# Reading a minibinder's interface with a DUF411 domain-containing protein

Our starting design is an 85-residue, three-helix minibinder, and its target is a bacterial DUF411 domain-containing protein.

Target: MKTLAFLLSLLAFQALAGELTAYYSPSCGCCSKYFSRLERDGFNVKRVEVSPERLMEIKSQLGVPPQLRSCHTMVYEGRFIEGHVPPEGVRRVLKDRSLKGVASPHGRDSAMGGYEKQYETVRR

Starting design: QSSPSDRRRRRDLRRRLRRLLRYVRRVIRRARRRGNPARAFHYQNIYNQLEDLLEPLDDGYLDDVEEVLEHLENFVRRERRREQQ

Folding the sequences together gives this model.
């Protein structure tokens, strides 16, 4: 009992810290690979499957510029991470509350479930 | 360079990819004719994902391409079955 309660407490603490909420539709072929790659690189990703219509609403609500919209959207404390943003860009959103978000346009690296090489910042 | 089995696999993947691209394009055209912009937009996103696989396929990333292609094929197949009920 005591050891199980200790382990459950550690799991709950770890699951709540630094969590990225990742919204994606069932028609995203590359998303699972990207999320898994982030997890292997030390990020905590909560995957939330939504309809394509709901995903469009989420992007609008977060202020993702239409020209930067990609296959999925992650959120940290109201700041967006749009598309296959590399770890450097994800860490930028974790640290910089002044950003609206970051984005990487969809390309060949995205298509294979990888990281794009660059990202753009979007300011408030 | 690629082995004979890799060349055959790439050829087969290219055929599957092109077939799915053609089908998805038809869905987009039909959705636009029927005045269904949400469906056209959704399938345009699928089309773009498939189109972005062409360069990796030619570059020999066969495992990655097949994994993504299978996901999209399975999604489209499920949608077709649902629409025929």
């Amino acid at each position: 009992m005591k050891t199980l309660a200790f382990l459950l407490s550690l799991l709950a603490f770890q699951a709540l810290a630094g969590e990225l909420t990742a919204y994606y539709s069932p028609s995203c072929g590359c998303c699972s690979k990207y999320f898994s790659r982030l997890e292997r690189d030390g990020f905590n990703v909560k995957r939330v499957e939504v309809s394509p219509e709901r995903l469009m609403e989420i992007k609008s609500q977060l202020g993702v510029p239409p020209q930067l919209r990609s296959c999925h959207t992650m959120v940290y404390e109201g700041r967006f991470i749009e598309g296959h943003v590399p770890p450097e860009g994800v860490r930028r959103v974790l640290k910089d509350r002044s950003l609206k978000g970051v984005a990487s346009p969809h390309g060949r690296d995205s298509a294979m479930g990888g990281y794009e090489k660059q990202y753009e910042t979007v300011r408030r | 360079q690629s082995s004979p089995s890799d060349r055959r696999r790439r050829r087969d993947l290219r055929r599957r990819l092109r077939r799915l691209l053609r089908y998805v394009r038809r869905v987009i055209r039909r959705a636009r004719r029927r005045g269904n912009p949400a469906r056209a937009f959704h399938y345009q996103n699928i089309y773009n994902q498939l189109e972005d696989l062409l360069e990796p396929l030619d570059d020999g990333y066969l495992d990655d391409v097949e994994e993504v292609l299978e996901h999209l094929e399975n999604f489209v197949r499920r949608e077709r079955r649902r629409e025929q009920q």

The binder's second and third helices lie across the target's S25–G29 loop. Further along, they meet the target's H106–M112 stretch, where binder E55 and D59 form salt bridges with R108. Every structure and outcome here comes from computation, with no experiment to confirm it.

Each round mutates the working design, the best so far, and is judged against it.

## Round 1: D59→E + D64→Q + F75→Y

Q: Binder D59 pairs with target R108, D64 with target K33 beside M112, and F75 rests on target P26 and S27. How do these mutations affect the favourability of binding?

A: It is predicted to go up, and this becomes the working design. E59 and Y75 preserve their predecessors' contacts, while Q64 keeps only target M112. Binder H42 also lets go of target S27. These contacts do not explain the gain, and no single mutation can take the credit.

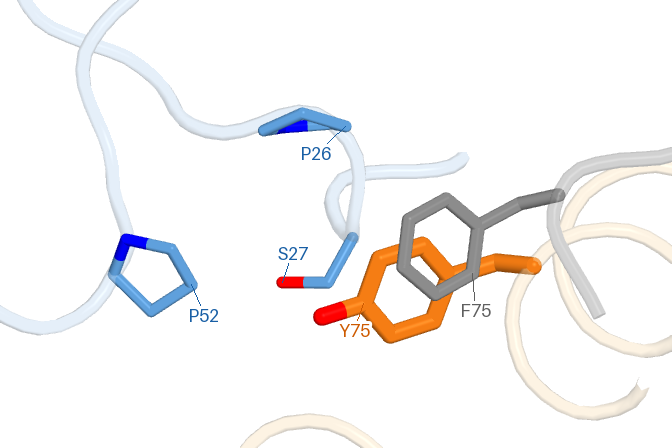
F75→Y beside target P26, S27 and P52, with the old side chain gray, the new one orange and target residues blue. Each close-up shows one of several predicted models, with close polar atoms joined by dashes; some don't hold up in repeat predictions, and the text doesn't count them.

## Round 2: I46→T + P56→M + E59→M

Q: Binder I46 touches target S27, P56 lies against target R108 and M112, and E59 pairs with R108. How should we rate this set?

A: Very harmful, by prediction. No reliable binding arrangement emerges, so we have no new contacts to read. Replacing proline may reshape helix 2, but the three effects cannot be separated.

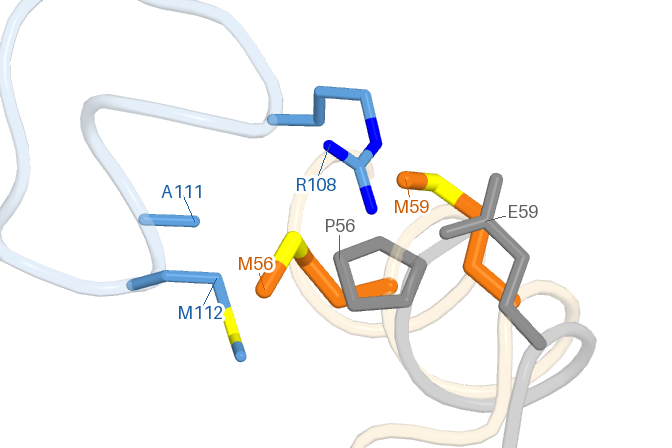
P56→M + E59→M, laid onto the earlier design's pose, near target R108, A111 and M112.

## Round 3: Q49→S + E55→Q + Q64→F

Q: Binder Q49 hydrogen-bonds to the target backbone at S27 and G29, E55 pairs with target R108, and Q64 touches target M112. Could these mutations give a tighter hold?

A: No, the predicted hold is far looser. F64 reaches target K33, A111 and M112, but Q55 forms no salt bridge and S49 seems too short to reach the loop. The added packing apparently cannot repay the lost polar bonds.

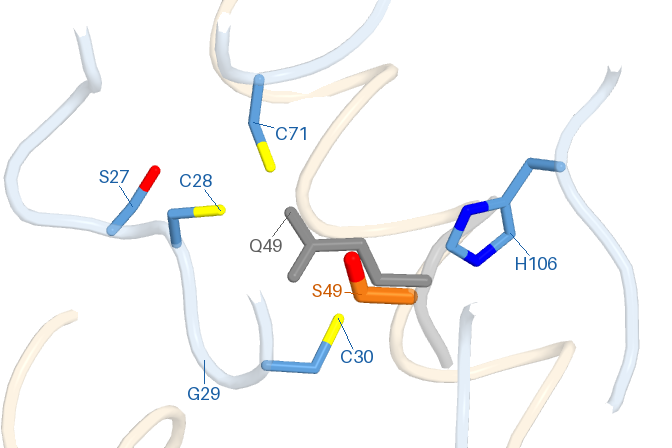
Q49→S beside target S27–C30, C71 and H106.

## Round 4: Q49→M

Q: Besides bonding to the loop, binder Q49 touches target H106. Would methionine tighten or loosen the grip?

A: Loosen it, the prediction says. M49 fits against target C28 and H106, but both backbone hydrogen bonds vanish. Methionine has similar reach and no amide, so glutamine's polar tip probably matters here.

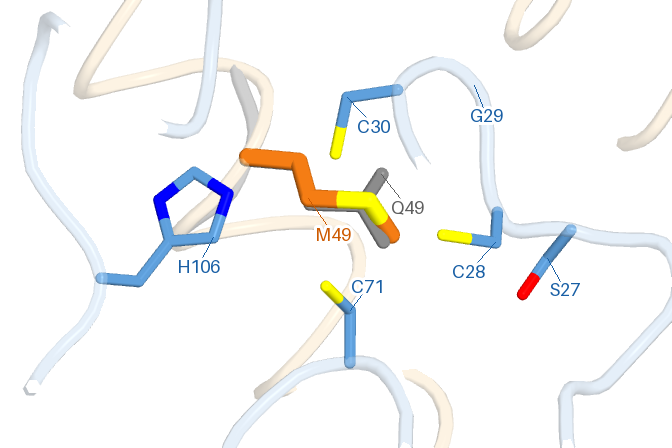
Q49→M beside target S27–C30, C71 and H106.

## Round 5: H42→Y + L53→W + V68→A

Q: Binder H42, L53 and V68 rest on target P52, A111 and G29, respectively. Does binding survive these mutations intact?

A: No, predicted binding weakens sharply. Y42 adds a hydrogen bond to target S27 and W53 extends to target M112, but A68 loses its contact and binder Q64 leaves M112. Enlarging two side chains while shrinking another may upset how the helices sit.

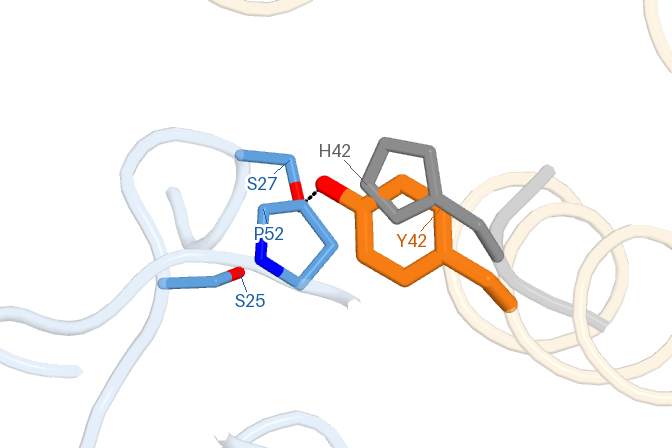
H42→Y near target S25, S27 and P52.

## Round 6: H42→F + E59→Y + H71→I

Q: Binder H42 touches target P52, E59 pairs with target R108, and H71 hydrogen-bonds to the target backbone at P26 and C28. If we make these mutations, do we lose affinity?

A: Yes, predicted affinity falls steeply. F42 stays on target P52, Y59 only grazes R108, and I71 merely touches target G29. Isoleucine's side chain cannot hydrogen-bond, which plausibly contributes to the loss.

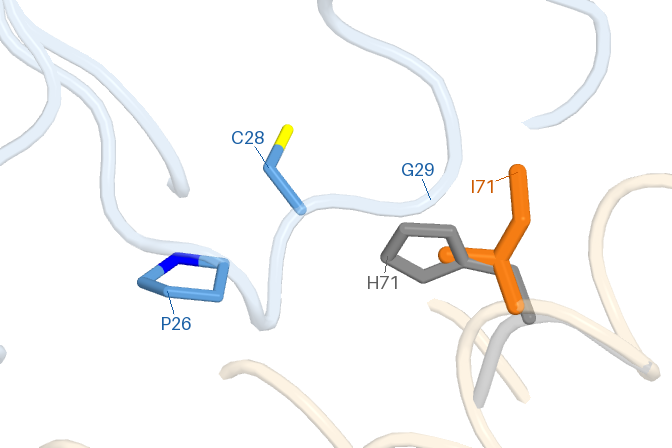
H71→I beside target P26, C28 and G29.

## Round 7: L17→I

Q: Binder L17, in helix 1, has no lasting contact with the target. How does isoleucine affect the favourability of binding?

A: It is essentially unaffected in the prediction, and we keep leucine. I17 also stays clear of the target, although binder L53 slips off target A111. A conservative swap away from the interface probably has little to disturb.

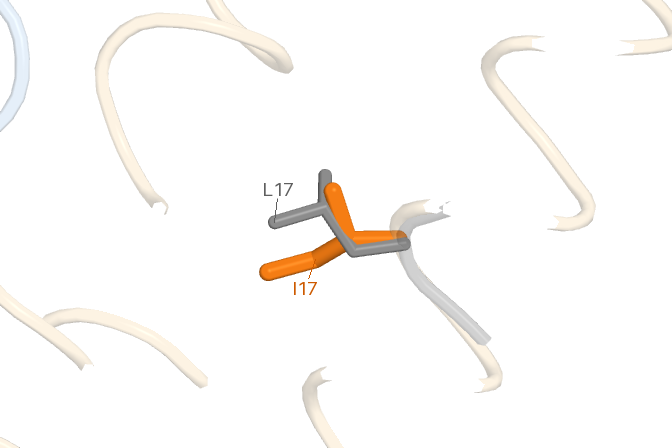
L17→I, with no target residue near enough to draw.

## Round 8: E59→Q + V68→I + Y75→L

Q: Binder E59 pairs with target R108, V68 touches target G29, and Y75 covers target P26 and S27. How should we rate this set?

A: Strongly harmful, the prediction suggests. L75 keeps its neighbours, Q59 hardly reaches R108, and I68 moves to target M112. Binder A38 and F41 find new contacts, but H71 loses both backbone bonds without being mutated. Helix 3 may have shifted along the loop.

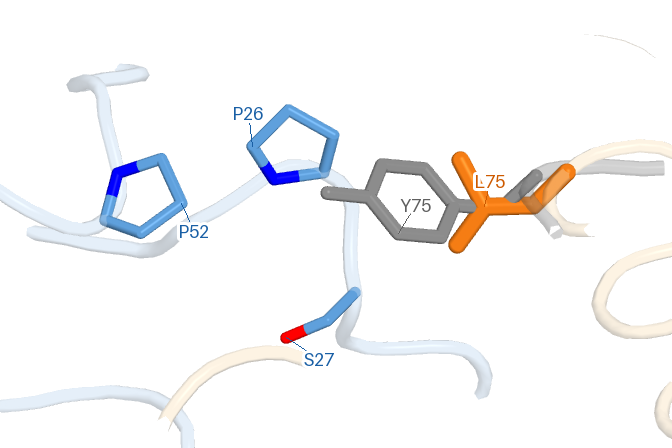
Y75→L near target P26, S27 and P52.

## Round 9: F41→E + Q49→F + E55→W

Q: Binder F41 lies on target M56 and R69, Q49 bonds to the target loop, and E55 pairs with target R108. Could these mutations give a tighter hold?

A: No, a much looser hold is expected, and the complex cannot be modelled with confidence. Putting charge against methionine and replacing two polar partners with rings plausibly mismatches three sites at once.

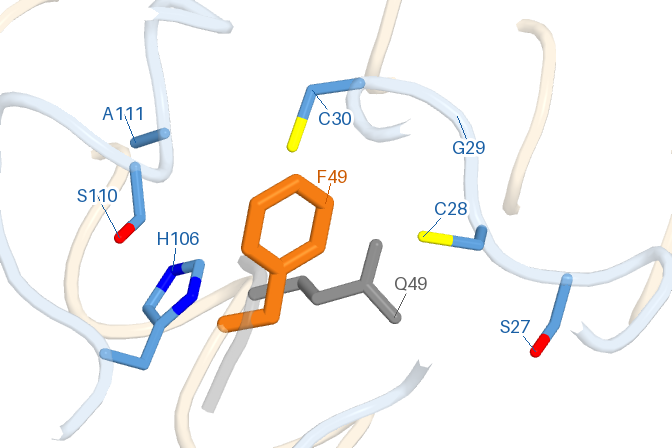
Q49→F near target S27–C30, H106, S110 and A111.

## Round 10: D52→T + P56→G + E67→Y

Q: Binder D52 hydrogen-bonds to target H106 and the G107 backbone, P56 contacts target R108 and M112, and E67 pairs with target K33. Would these mutations tighten or loosen the grip?

A: Loosen it greatly, by prediction. T52 keeps only the H106 bond, G56 offers little surface, and Y67 leaves K33. Binder E55 also loses its salt bridge, so flexible glycine may be unsettling helix 2.

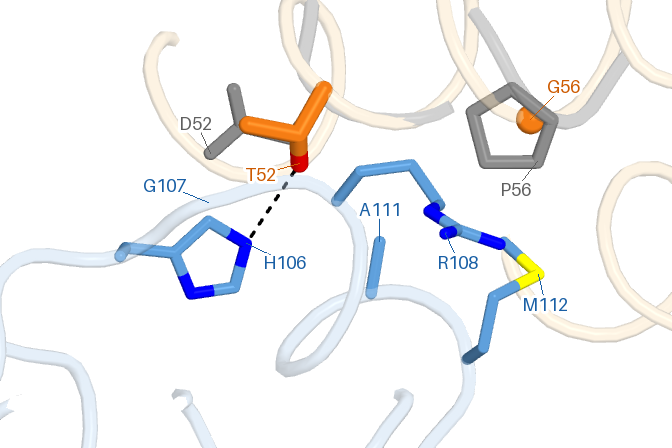
D52→T + P56→G near target H106–R108, A111 and M112.

## Round 11: I46→Y + L53→M + E55→A

Q: Binder I46 touches target S27, L53 touches target A111, and E55 pairs with target R108. Does binding survive these mutations intact?

A: No, it is predicted to weaken greatly. All three replacements only brush their former partners. Alanine removes the charge, while the longer side chains apparently fit no better.

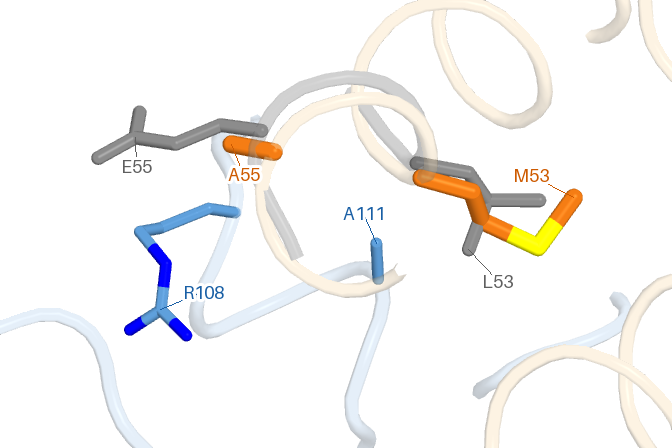
E55→A + L53→M near target R108 and A111.

## Round 12: F41→H + E59→D + Y75→M

Q: Binder F41 contacts target M56 and R69, E59 pairs with target R108, and Y75 covers target P26 and S27. If we make these mutations, do we lose affinity?

A: Yes, computed affinity drops a long way. D59 preserves the salt bridge, but H41 loses R69 and M75 loses P26. Poorer packing where the two large rings sat is a likely cause.

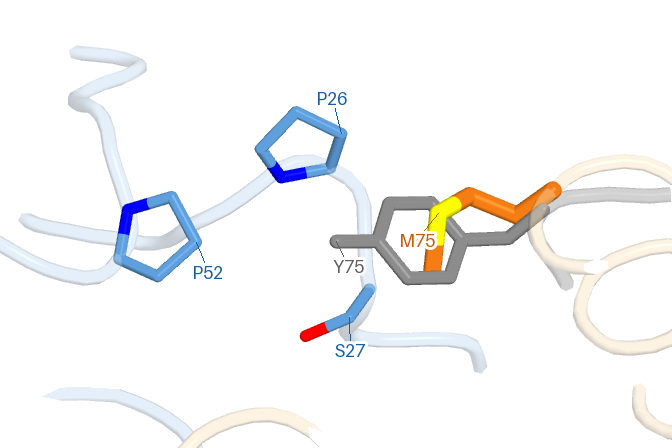
Y75→M near target P26, S27 and P52.

## Round 13: D52→E + E55→Y + Y61→M

Q: Binder D52 bonds to target H106 and G107, E55 pairs with target R108, and Y61 rests on target M112. How do these mutations affect the favourability of binding?

A: It goes far down in the prediction. E52 reaches target A111 but drops the G107 bond, Y55 touches R108 without a salt bridge, and M61 scarcely meets M112. Together, these losses probably loosen this end of the interface.

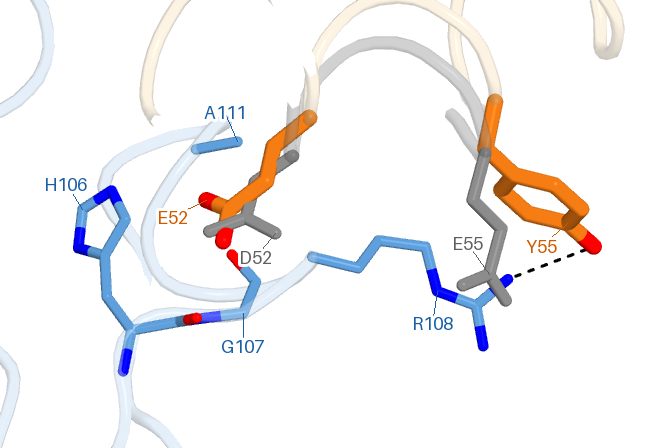
D52→E + E55→Y near target H106–R108 and A111.

## Round 14: L53→R + E55→L + L72→Y

Q: Binder L53 touches target A111, E55 pairs with target R108, and L72 sits against target G29. How should we rate this set?

A: Severely harmful, as modelled, with no dependable placement of the binder. Adding positive charge near R108 while removing an acid may repel the target, and tyrosine may crowd the loop.

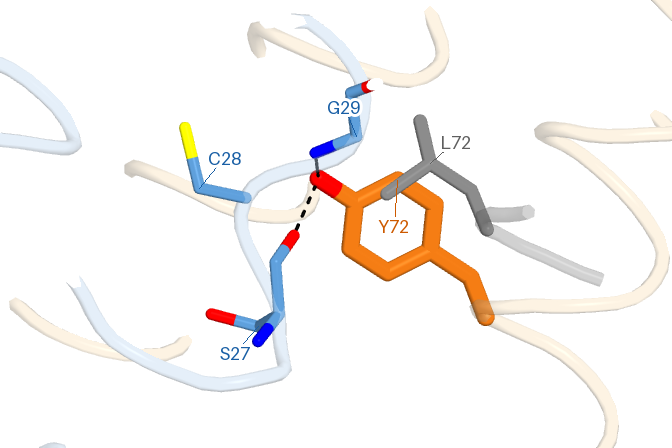
L72→Y beside target S27, C28 and G29.

## Round 15: H42→D

Q: Binder H42 contacts only target P52. Could aspartate give a tighter hold?

A: Yes, a tighter hold is predicted, and D42 joins the working design. It keeps P52 and hydrogen-bonds to target S25 and S27. Binder A38 now meets target E53, while F41 trades target R69 for L55 and K59. A compact carboxylate can accept bonds from both serines, which likely explains the gain.

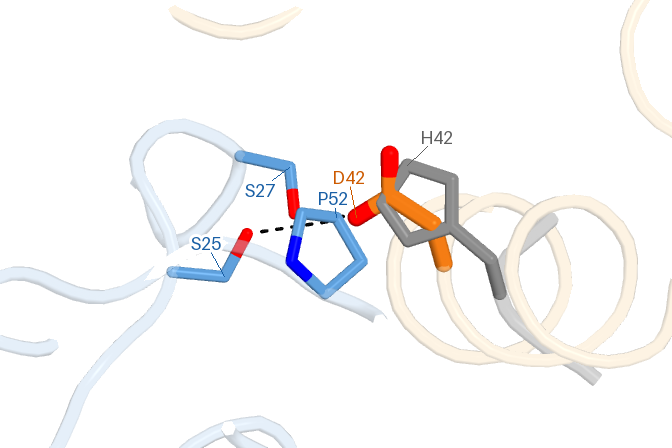
H42→D near target S25, S27 and P52.

## Round 16: I46→V + D52→N + E59→Q

Q: Binder I46 touches target S27, D52 bonds to target H106 and G107, and E59 pairs with target R108. Would these mutations tighten or loosen the grip?

A: Neither, by prediction, so the working design stands. V46 only skims S27 and Q59 leaves R108, while N52 bonds to both the side chain and backbone of H106. The salt bridge from binder position 59 seems dispensable here, perhaps because E55 still offers an acid.

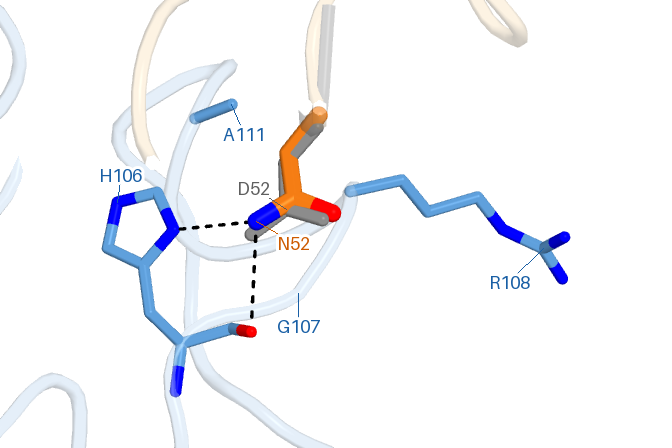
D52→N near target H106–R108 and A111.

## Round 17: P37→L

Q: Binder P37 just brushes target M56. Does binding survive leucine intact?

A: Yes, predicted binding is about the same, and we keep proline. L37 makes equally faint contact, so this position is probably too peripheral for the swap to matter.

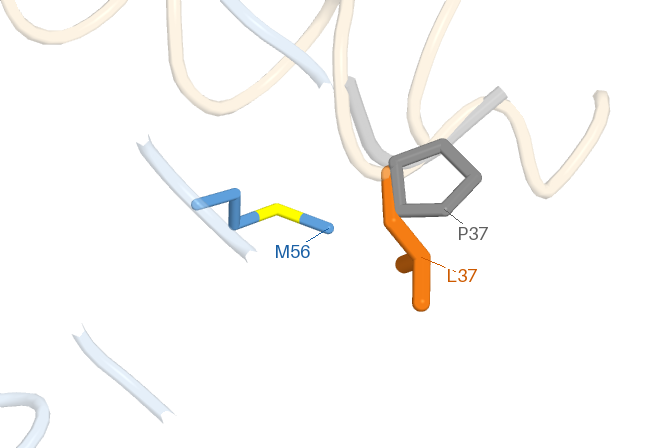
P37→L near target M56.

## Round 18: E59→D

Q: Binder E59 forms a salt bridge with target R108. If we shorten it to aspartate, do we lose affinity?

A: No, computed affinity is kept, and E59 stays. D59 makes the same bridge, presumably because arginine is flexible enough to meet either acid. This hints that the other mutations drove the outcomes of rounds 1 and 12.

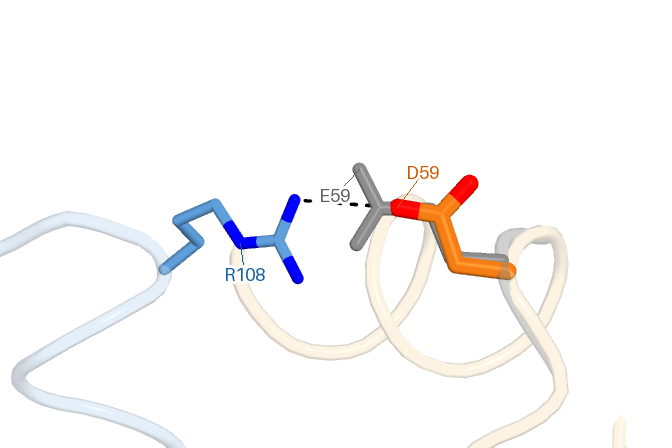
E59→D beside target R108.

## Round 19: F41→Y + P56→M + Y75→T

Q: Binder F41 lies on target L55, M56 and K59, P56 on target R108 and M112, and Y75 on target P26 and S27. How do these mutations affect the favourability of binding?

A: It is predicted to fall sharply. Y41 and T75 gain hydrogen bonds to the target backbone at S70 and P26, respectively, and the new methionine trades target R108 for A111. Yet binder Q49 loses its packing against target C28 and C30, and D52 its packing against target H106. The new bonds may come at the expense of the central fit.

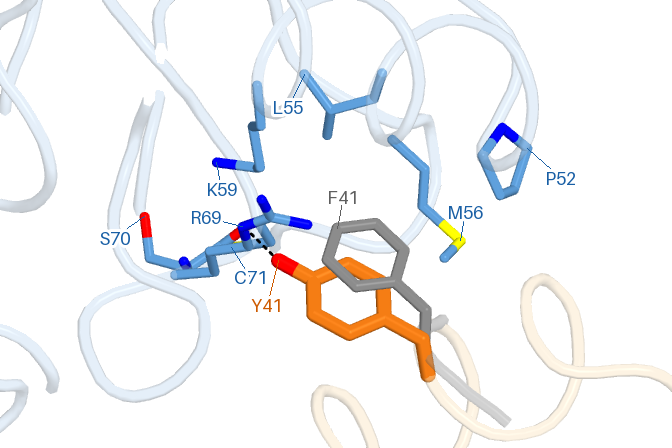
F41→Y among target P52, L55, M56, K59 and R69–C71.

## The final design and what the target wants

The best design comes from round 15 and carries H42→D + D59→E + D64→Q + F75→Y. It has a confidently modelled interface and is predicted to bind far better than the start.

Final design: QSSPSDRRRRRDLRRRLRRLLRYVRRVIRRARRRGNPARAFDYQNIYNQLEDLLEPLDEGYLDQVEEVLEHLENYVRRERRREQQ

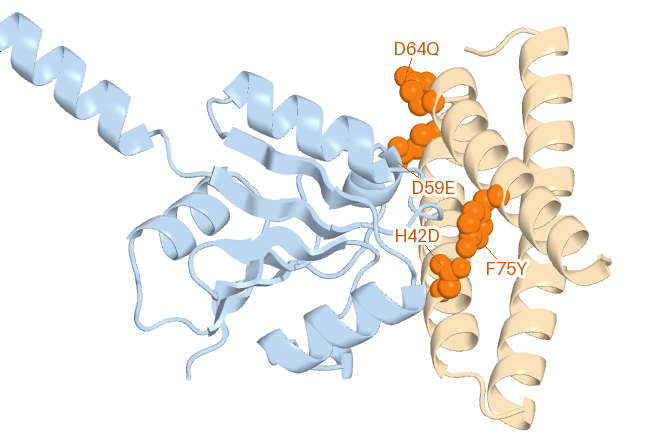
The whole final complex, with the target pale blue, the binder pale orange and side chains that differ from the start as orange spheres.

The predictions favour precise polar partners for the target's S25–G29 loop. Single mutations give the clearest evidence: a short acid at binder position 42 for the serines, and glutamine at 49 for the backbone. Binder H71 bonds to the same loop from helix 3.

Combined mutations suggest, less firmly, keeping an acid at binder position 55 for target R108, and aspartate or asparagine at 52 for target H106. They also favour aromatic rings at binder positions 41 and 75, proline at 56, and the existing hydrophobic side chains at 53 and 68. Binder positions 17, 37 and 59 tolerate modest swaps.

Above all, the predictions argue against replacing the loop's hydrogen-bonding partners with hydrophobic residues, or adding bulk and contacts at the cost of the existing fit.